Shaping a nanobody against a DUF4258 domain-containing protein

The target is a DUF4258 domain-containing protein from Actinomycetes, or possibly one domain of it: MKTIIHPRAFRHGLTEQQIRHAFATGVDTKRIRLRDADRFPPSWGIIGYDEGGRNIELVATPLANGDVLIFHARKLTKGFAREMREAKRL

The starting binder is a nanobody, numbered sequentially along its chain: QVQLVESGGGLVQAGGSLRLSCGASGTTSDIMIIGWYRQASGKQRELVASIFLGIVIKYADSVKGRFTISRDNAKNTVYLQMNSLKPEDTAVYYCKAILDIDDEEYDYWGQGTQVTVSS

Co-folded model of the target and the binder:
Amino acid sequence: MKTIIHPRAFRHGLTEQQIRHAFATGVDTKRIRLRDADRFPPSWGIIGYDEGGRNIELVATPLANGDVLIFHARKLTKGFAREMREAKRL
Amino acid sequence: QVQLVESGGGLVQAGGSLRLSCGASGTTSDIMIIGWYRQASGKQRELVASIFLGIVIKYADSVKGRFTISRDNAKNTVYLQMNSLKPEDTAVYYCKAILDIDDEEYDYWGQGTQVTVSS
């Protein structure tokens, strides 16, 4: 299994190192509904942290070949944290 | 910011084909989903076909096997090839791009192009 970072995951200014560290430390992983869920493949919300201890929100999706594509990453927002508390644990 | 320009609509006989184009400009590297919706007179706008992150394609059941969505990265253009057209495919077709997982402020629509399929 490889973890691939889509270019758009960088739009909020995180480095590849921050994203990979947060994915590896993911302490809360749940299947989430994005707002056009009927058009998405299944997506996972993940809360991890970077090497400095900041909480990082990630969204990822599995690819057909078994790899994981991370396509969203940013400093944890209150809205995402709320969504994750309400989501069913995987 | 993304701007979308549609073209290729028109009148066609049942059983015919049309190809719609959606040219995208602006921050196109931010696009998460891009695709086609349609709205027939008196009906709700519905998804026709979409591309998620350039890798996953979804079609409405009513168009599977007849319509093909594709893109040309060099031209930042998304196409909808519509084959075996039926009168029930008559609608205004809209291109839509979605840039943010949550914030609808980053949803962009084209102006629409009319497709009319005569029996």
């Amino acid at each position: 299994m490889k973890t691939i970072i889509h270019p758009r995951a960088f739009r909020h200014g995180l480095t590849e190192q921050q994203i990979r560290h947060a994915f590896a430390t993911g302490v809360d992983t749940k299947r989430i509904r994005l707002r056009d869920a009927d058009r998405f493949p299944p997506s996972w919300g993940i809360i991890g942290y970077d090497e400095g201890g900041r909480n990082i929100e990630l969204v990822a999706t599995p690819l057909a070949n078994g790899d994981v594509l991370i396509f969203h990453a940013r400093k944890l927002t209150k809205g995402f944290a709320r969504e994750m508390r309400e989501a069913k644990r995987l | 910011q993304v701007q979308l320009v549609e073209s290729g609509g028109g009148l066609v006989q049942a059983g015919g084909s049309l190809r719609l184009s959606c040219g995208a400009s602006g921050t196109t590297s931010d696009i998460m989903i891009i695709g086609w919706y349609r709205q027939a007179s008196g009906k709700q706008r519905e998804l026709v076909a979409s591309i998620f992150l350039g890798i996953v394609i979804k079609y409405a059941d009513s168009v599977k096997g007849r319509f093909t969505i594709s893109r040309d990265n060099a031209k930042n253009t998304v196409y909808l090839q519509m084959n075996s057209l039926k009168p029930e495919d008559t609608a205004v077709y809209y291109c839509k791009a979605i840039l943010d997982i949550d914030d609808e402020e980053y949803d962009y629509w084209g102006q629409g192009t009319q497709v009319t399929v005569s029996s």

All the structures and binding effects here are computed predictions, not measurements.

We begin with two substitutions in the binder, isoleucine 31 to phenylalanine in CDR1 and aspartate 102 to leucine in CDR3. Ile31 only grazes the target's Arg8, while Asp102 hydrogen bonds to the backbone of the target's Arg35. The modelled interaction stays about the same. Phe31 remains at the fringe, and Leu102 settles against the target's Leu34, Val59 and His72, so the new nonpolar contact may just offset what is lost. The starting design remains the parent, the design we build on.

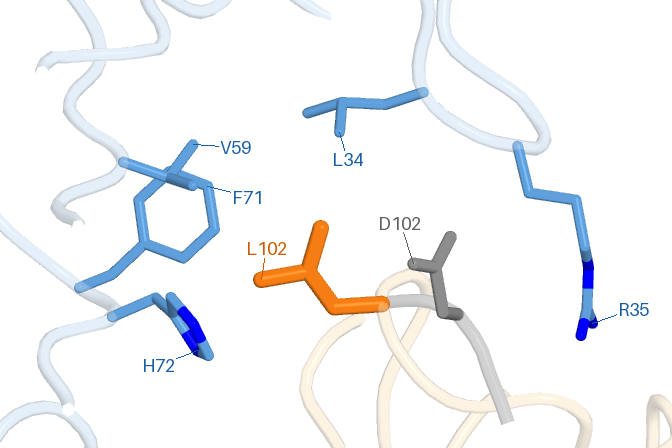
Aspartate 102 to leucine, with the old side chain in gray, the new one in orange, and the target's Leu34, Arg35, Val59, Phe71 and His72 in blue. Only one of the repeated predictions is pictured each time, with dashes for its possible hydrogen bonds; the discussion ignores those that don't recur across predictions.

The second trial takes isoleucine 31 to leucine, changing only that residue at the edge of the target's Arg8. The modelled interaction gets weaker, and the binder can no longer be placed reliably. So faint a contact doesn't explain this, though isoleucine's branching may help shape the loop.

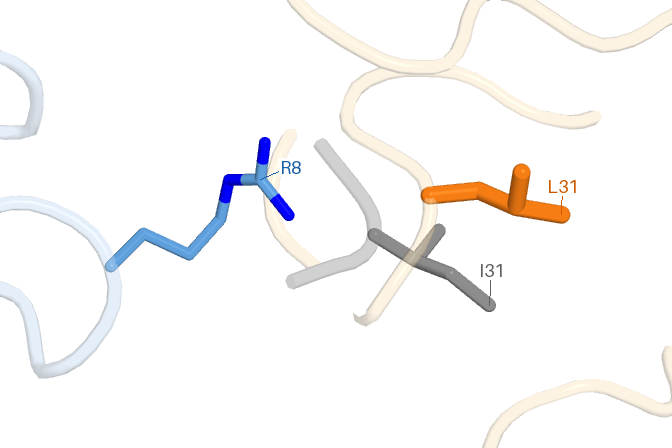
Isoleucine 31 to leucine, beside the target's Arg8.

In CDR3 we now try aspartate 102 to valine with aspartate 103 to phenylalanine. Both aspartates hydrogen bond to the backbone of the target's Arg35. There is no real change in the modelled interaction. The binder shifts, with Val102 meeting the target's Val59, His72 and Phe80, and Phe103 meeting its Ile32, Phe80 and Glu83 while keeping the backbone bond. Contacts with the target's Arg39 and Phe40 are lost elsewhere, which may cancel the benefit. We keep the parent.

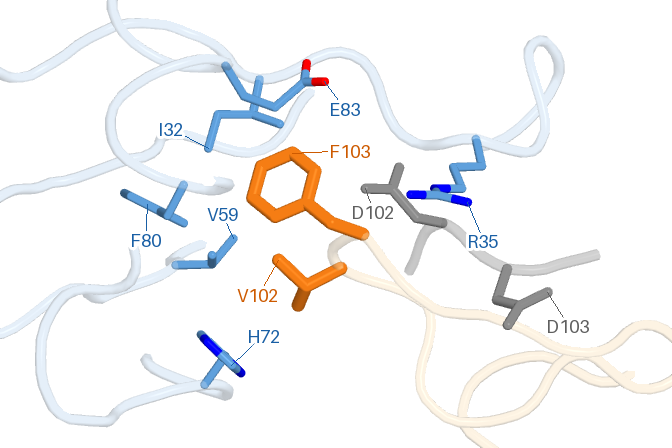
Aspartate 102 to valine and aspartate 103 to phenylalanine near the target's Ile32, Arg35, Val59, His72, Phe80 and Glu83, with the old binder laid onto the new pose.

Moving to CDR2, we pair phenylalanine 52 to lysine with leucine 53 to isoleucine. Phe52 rests on the target's Phe40, Pro41, Thr61 and Phe71, and Leu53 on its His6, Arg8 and Phe71. The modelled interaction becomes much weaker, with no dependable pose. A charge on that largely nonpolar patch is a plausible cause, but this trial can't separate the two substitutions.

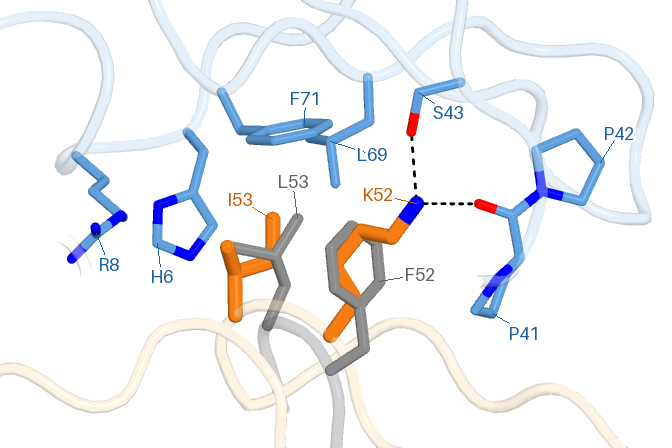
Phenylalanine 52 to lysine and leucine 53 to isoleucine, among the target's His6, Arg8, Pro41, Pro42, Ser43, Leu69 and Phe71.

Also in CDR2, take leucine 53 to phenylalanine and lysine 58 to valine. Leu53 touches the target's His6, Arg8 and Phe71, while Lys58 lies along its Asp38 and Arg39 and hydrogen bonds to the Asp38 backbone. This pair greatly weakens the modelled interaction and leaves the binder's placement uncertain. The ring may crowd its site, and a valine side chain can't supply lysine's hydrogen bond.

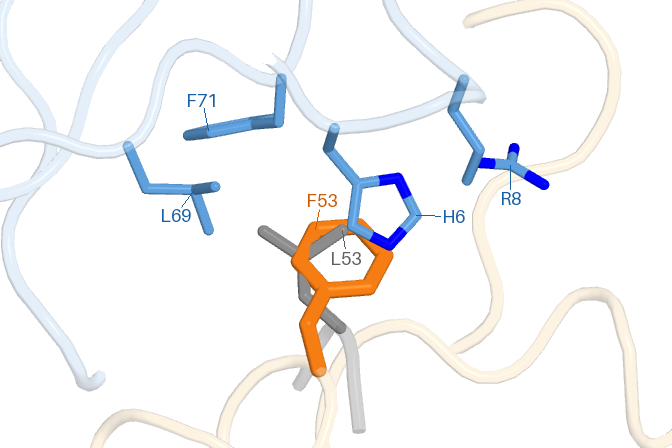
Leucine 53 to phenylalanine, with the target's His6, Arg8, Leu69 and Phe71.

The sixth trial combines lysine 58 to histidine with glutamate 104 to tryptophan. Lys58 makes that bond to the target's Asp38 backbone, and Glu104, in CDR3, leans on the target's Arg35. The result is a weaker modelled interaction, without a trustworthy pose. Histidine may fall short of the backbone, or tryptophan may be a poor replacement for an acid beside an arginine.

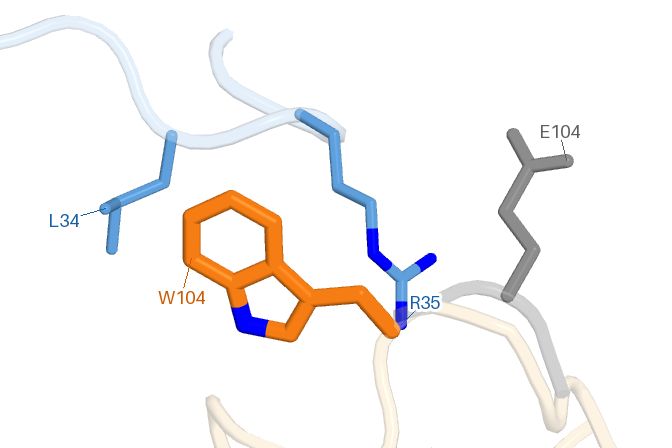
Glutamate 104 to tryptophan near the target's Leu34 and Arg35, with the variant laid onto the earlier design's pose.

Back in CDR1, we change isoleucine 31 to lysine, where the parent just brushes the target's Arg8. The modelled interaction weakens sharply, and no clear pose emerges. Repulsion from Arg8 could contribute. But neutral leucine also costs something here, while phenylalanine is tolerated alongside Leu102, so charge can't be the whole explanation.

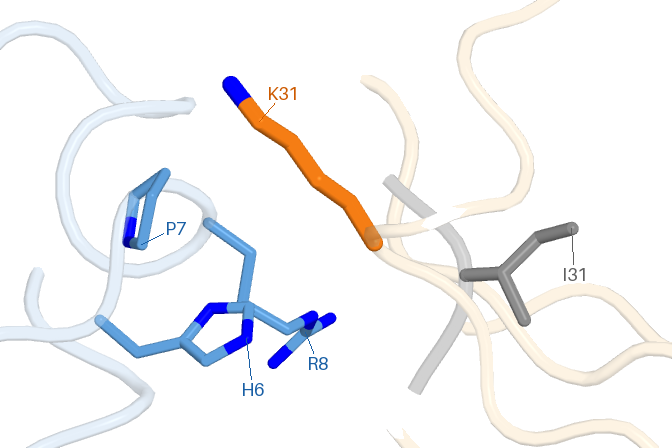
Isoleucine 31 to lysine near the target's His6, Pro7 and Arg8, with the variant laid onto the earlier design's pose.

Next door is methionine 32 to phenylalanine. Met32 fits against the target's Arg8, Phe40 and Phe71. Here the modelled interaction gets weaker, and the arrangement of the complex is in doubt. A flexible chain can probably thread between those residues more easily than a rigid ring.

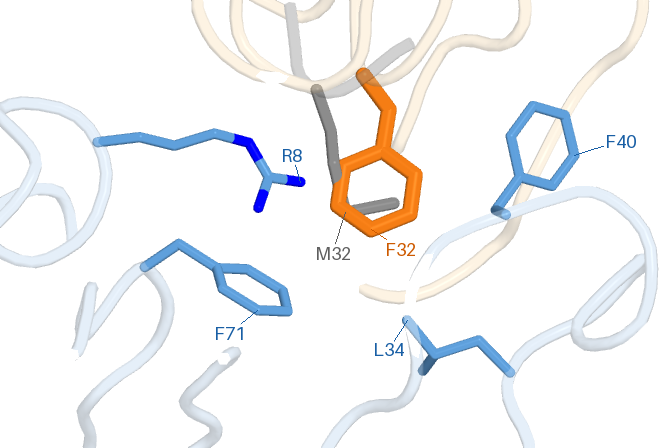
Methionine 32 to phenylalanine, with the target's Arg8, Leu34, Phe40 and Phe71.

Now consider phenylalanine 52 to tyrosine, which adds a hydroxyl to the ring that sits on the target's Phe40, Pro41, Thr61 and Phe71. The modelled interaction is far weaker, with no convincing placement. The hydroxyl may lack room or a bonding partner. Together with the lysine variant, this suggests that the site prefers a wholly nonpolar side chain.

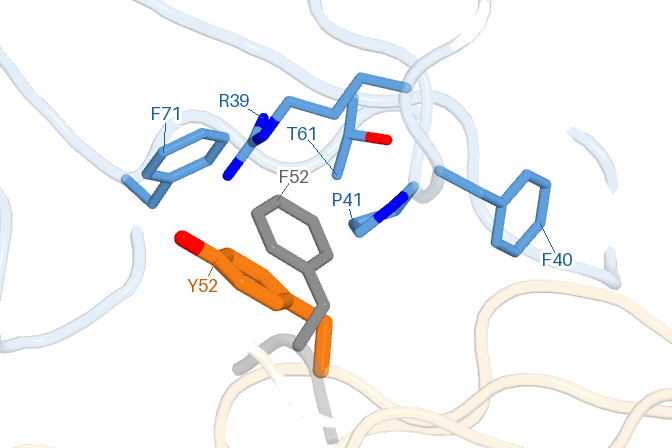
Phenylalanine 52 to tyrosine, with the target's Arg39, Phe40, Pro41, Thr61 and Phe71.

Trial ten is aspartate 107 to glutamine, at a CDR3 position that forms a salt bridge with the target's Arg35. The modelled interaction holds about level. Gln107 finds no lasting partner, and other contacts rearrange, with the binder's Asp100 gaining a salt bridge to the target's Arg8. That may compensate for the lost one. The starting design is still the parent.

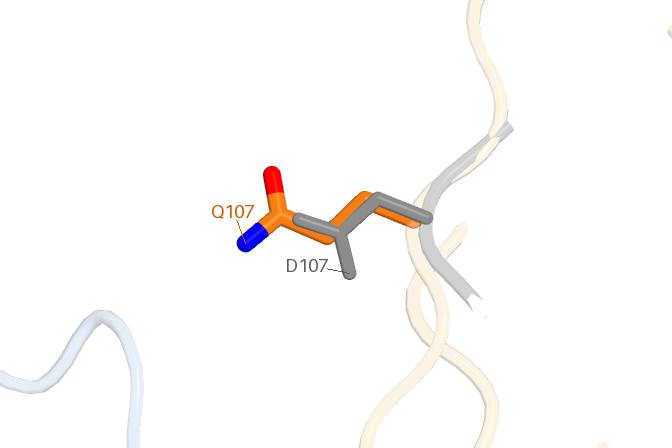
Aspartate 107 to glutamine, with the old binder laid onto the new pose and no target residue close enough to draw.

Staying in CDR3, we take isoleucine 98 to valine. Ile98 presses against the target's Arg39. Trimming this one carbon makes the modelled interaction weaker and the pose unreliable. An arginine has a nonpolar stem beneath its charged tip, and valine may be too short to cover it.

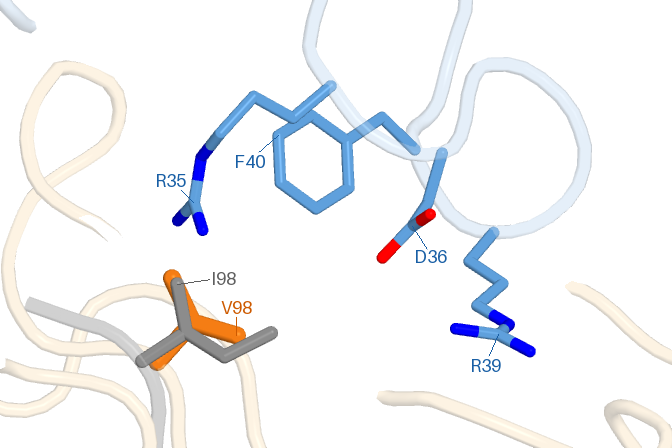
Isoleucine 98 to valine, with the target's Arg35, Asp36, Arg39 and Phe40.

We return to CDR1 for methionine 32 to glutamate and isoleucine 33 to valine. Met32 touches the target's Arg8, Phe40 and Phe71, and Ile33 touches its Phe40. The modelled interaction gets stronger. The binder shifts, and Glu32 lies against Arg8 while forming salt bridges with both Arg8 and the target's Arg11. Val33 only skims the target's Arg39, and the binder's Ile55 gains contact with the target's Leu63 and Leu69. A flexible acid seems well matched to those helical arginines, although neither substitution is tested alone. This design becomes the parent.

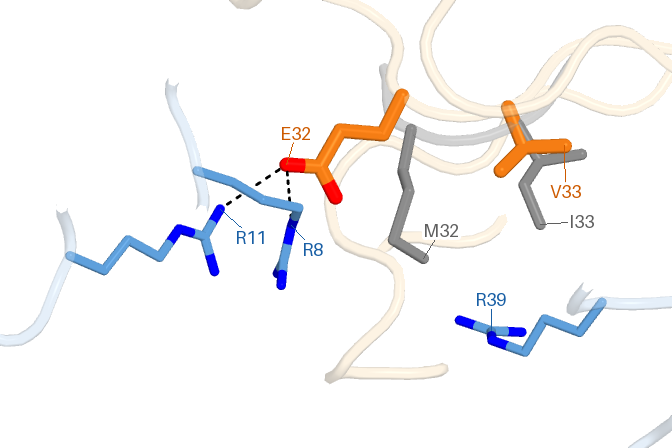
Methionine 32 to glutamate and isoleucine 33 to valine near the target's Arg8, Arg11 and Arg39, with the old binder laid onto the new pose.

On this parent we try glutamate 32 to tyrosine with leucine 53 to glutamine. Glu32 bridges to the target's Arg8 and Arg11, and Leu53 contacts its His6, Arg8 and Phe71. A much weaker modelled interaction follows, with no settled pose. Tyrosine gives up the negative charge and glutamine makes a nonpolar contact polar, so either could be responsible.

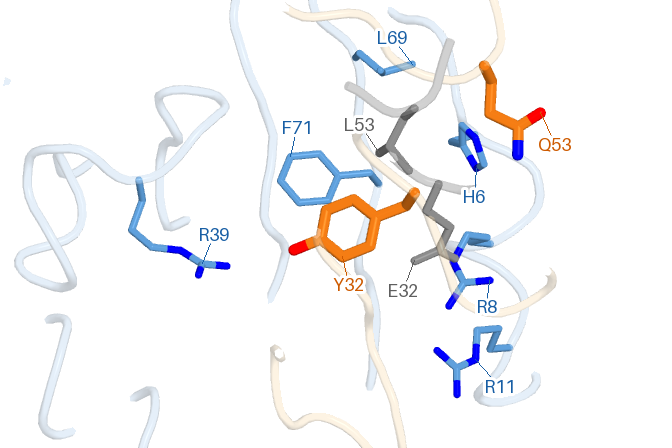
Glutamate 32 to tyrosine and leucine 53 to glutamine, with the target's His6, Arg8, Arg11, Arg39, Leu69 and Phe71.

Then come aspartate 102 to arginine and aspartate 107 to glutamate. In the parent's shifted pose, Asp102 forms salt bridges with the target's Arg8 and Arg11, and Asp107 with its Arg39. The modelled interaction gets far weaker, and the binder's position is unresolved. Arg102 would face like charges, which seems the likelier problem, though the longer acid at 107 may also matter.

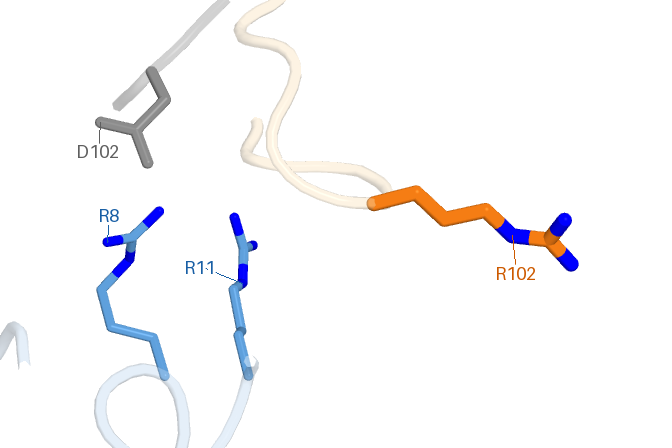
Aspartate 102 to arginine near the target's Arg8 and Arg11, with the variant laid onto the earlier design's pose.

The fifteenth trial is glutamate 32 to aspartate with valine 33 to alanine. Glu32 reaches the target's Arg8 and Arg11, while Val33 has only a glancing contact with its Arg39. Shortening both weakens the modelled interaction a great deal. Asp32 keeps a salt bridge to Arg8 but misses Arg11, and Ala33 meets the target's Phe40. The binder's Lys58 also loses a hydrogen bond to the target's Ala37 backbone. Reach probably matters as well as charge at 32, though the alanine may share the cost.

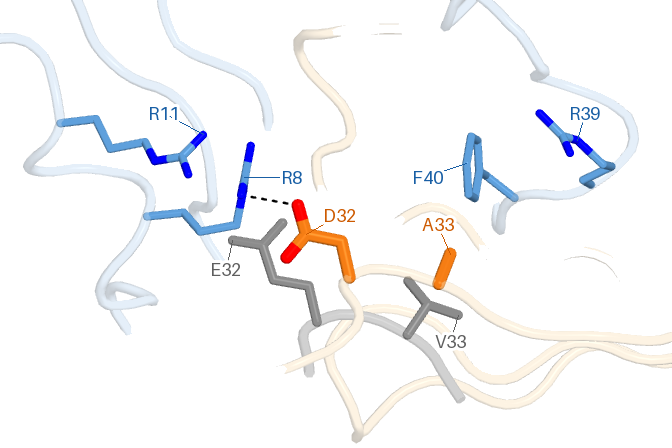
Glutamate 32 to aspartate and valine 33 to alanine, with the target's Arg8, Arg11, Arg39 and Phe40.

In CDR3, we combine isoleucine 98 to threonine with glutamate 104 to valine. Ile98 rests on the target's Arg39, which Glu104 touches only lightly. The modelled interaction comes out much weaker. The binder moves, Thr98 meets the target's Phe40 instead, and Val104 has no stable contact. Over in CDR1, Glu32 loses its salt bridges to the target's Arg8 and Arg11. One or both of the replaced residues may help hold the orientation those bridges need.

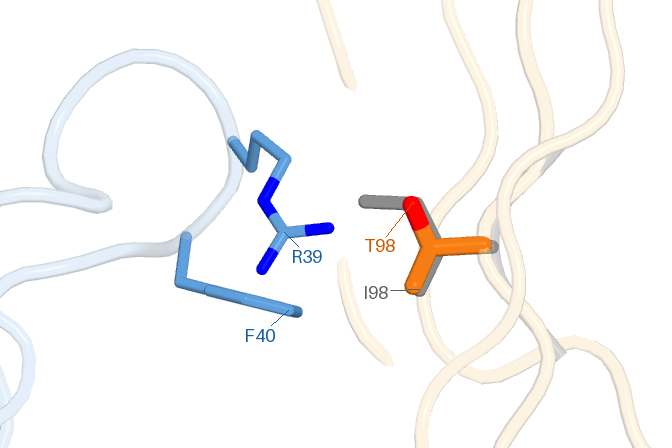
Isoleucine 98 to threonine near the target's Arg39 and Phe40, with the old binder laid onto the new pose.

Now we make leucine 53 to isoleucine by itself. In the parent, Leu53 lies against the target's His6, Arg8 and Phe71. This time the modelled interaction strengthens. Ile53 keeps only the His6 contact, but the binder's Lys58 gains a hydrogen bond to the target's Phe40 backbone, and its Ile101 and Glu104 settle against the target's Arg39. Some other contacts fade, so the benefit may come from a subtle reseating of the binder. It also points to Lys52 as the trouble in the fourth trial, though the parent was different then. We carry Ile53 forward.

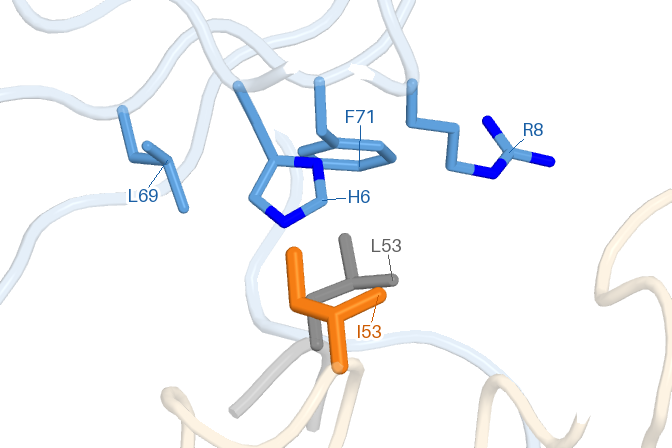
Leucine 53 to isoleucine, with the target's His6, Arg8, Leu69 and Phe71.

From this parent we try isoleucine 98 to glutamate, where Ile98 still leans on the target's Arg39. The modelled interaction gets much weaker, and no credible pose remains. An acid beside an arginine might be expected to pair with it. Yet valine, threonine in its pair, and glutamate all fare worse here, which suggests that the position needs isoleucine's nonpolar bulk.

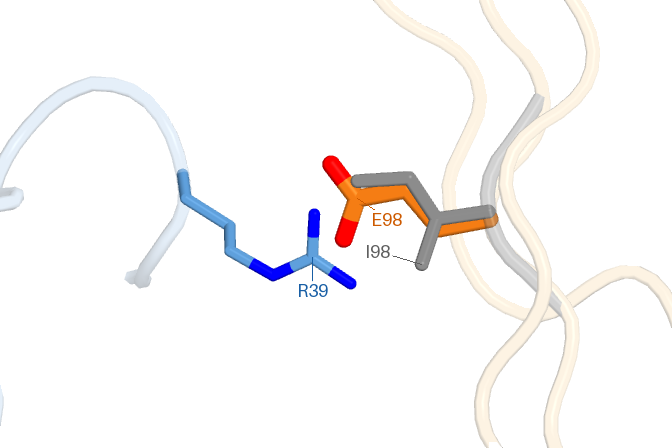
Isoleucine 98 to glutamate near the target's Arg39, with the variant laid onto the earlier design's pose.

The best design overall carries methionine 32 to glutamate, isoleucine 33 to valine and leucine 53 to isoleucine. Its modelled interaction is far stronger than the starting design's, and its interface is predicted with confidence. Here is its sequence: QVQLVESGGGLVQAGGSLRLSCGASGTTSDIEVIGWYRQASGKQRELVASIFIGIVIKYADSVKGRFTISRDNAKNTVYLQMNSLKPEDTAVYYCKAILDIDDEEYDYWGQGTQVTVSS

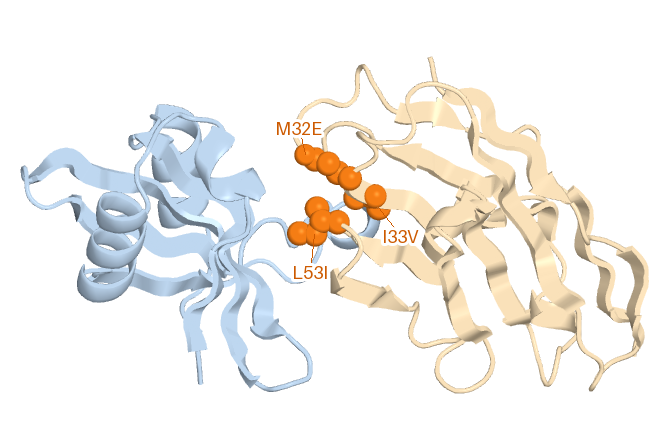
The whole final complex, with the target in pale blue, the binder in pale orange, and the side chains that differ from the start as orange spheres.

So what does this target want? The predictions favor acids facing its arginines. The binder's Glu32 and Asp100 pair with the target's Arg8 and Arg11, Asp102 with Arg8, and Asp107 with Arg39, and at 32 glutamate's length appears useful. They also favor closely fitted nonpolar side chains: the binder's Phe52 on the target's Pro41 and Phe71, Ile53 on His6, Ile55 on Leu69, Ile98 on Arg39, and Ile101 on Arg39 and Phe40. The binder's Lys58 adds hydrogen bonds to the target's backbone at Ala37 and Phe40, and both pairs of substitutions that remove it fare worse.

The predictions argue against positive charge near the target's Arg8 and Arg11, rings at binder position 32, polar groups at 52, and smaller or charged residues at 98. Extra nonpolar contact at 102 and 103 brings no clear predicted gain. What they favor is an acid that can reach an arginine's charged tip, and a nonpolar side chain where the binder meets its stem.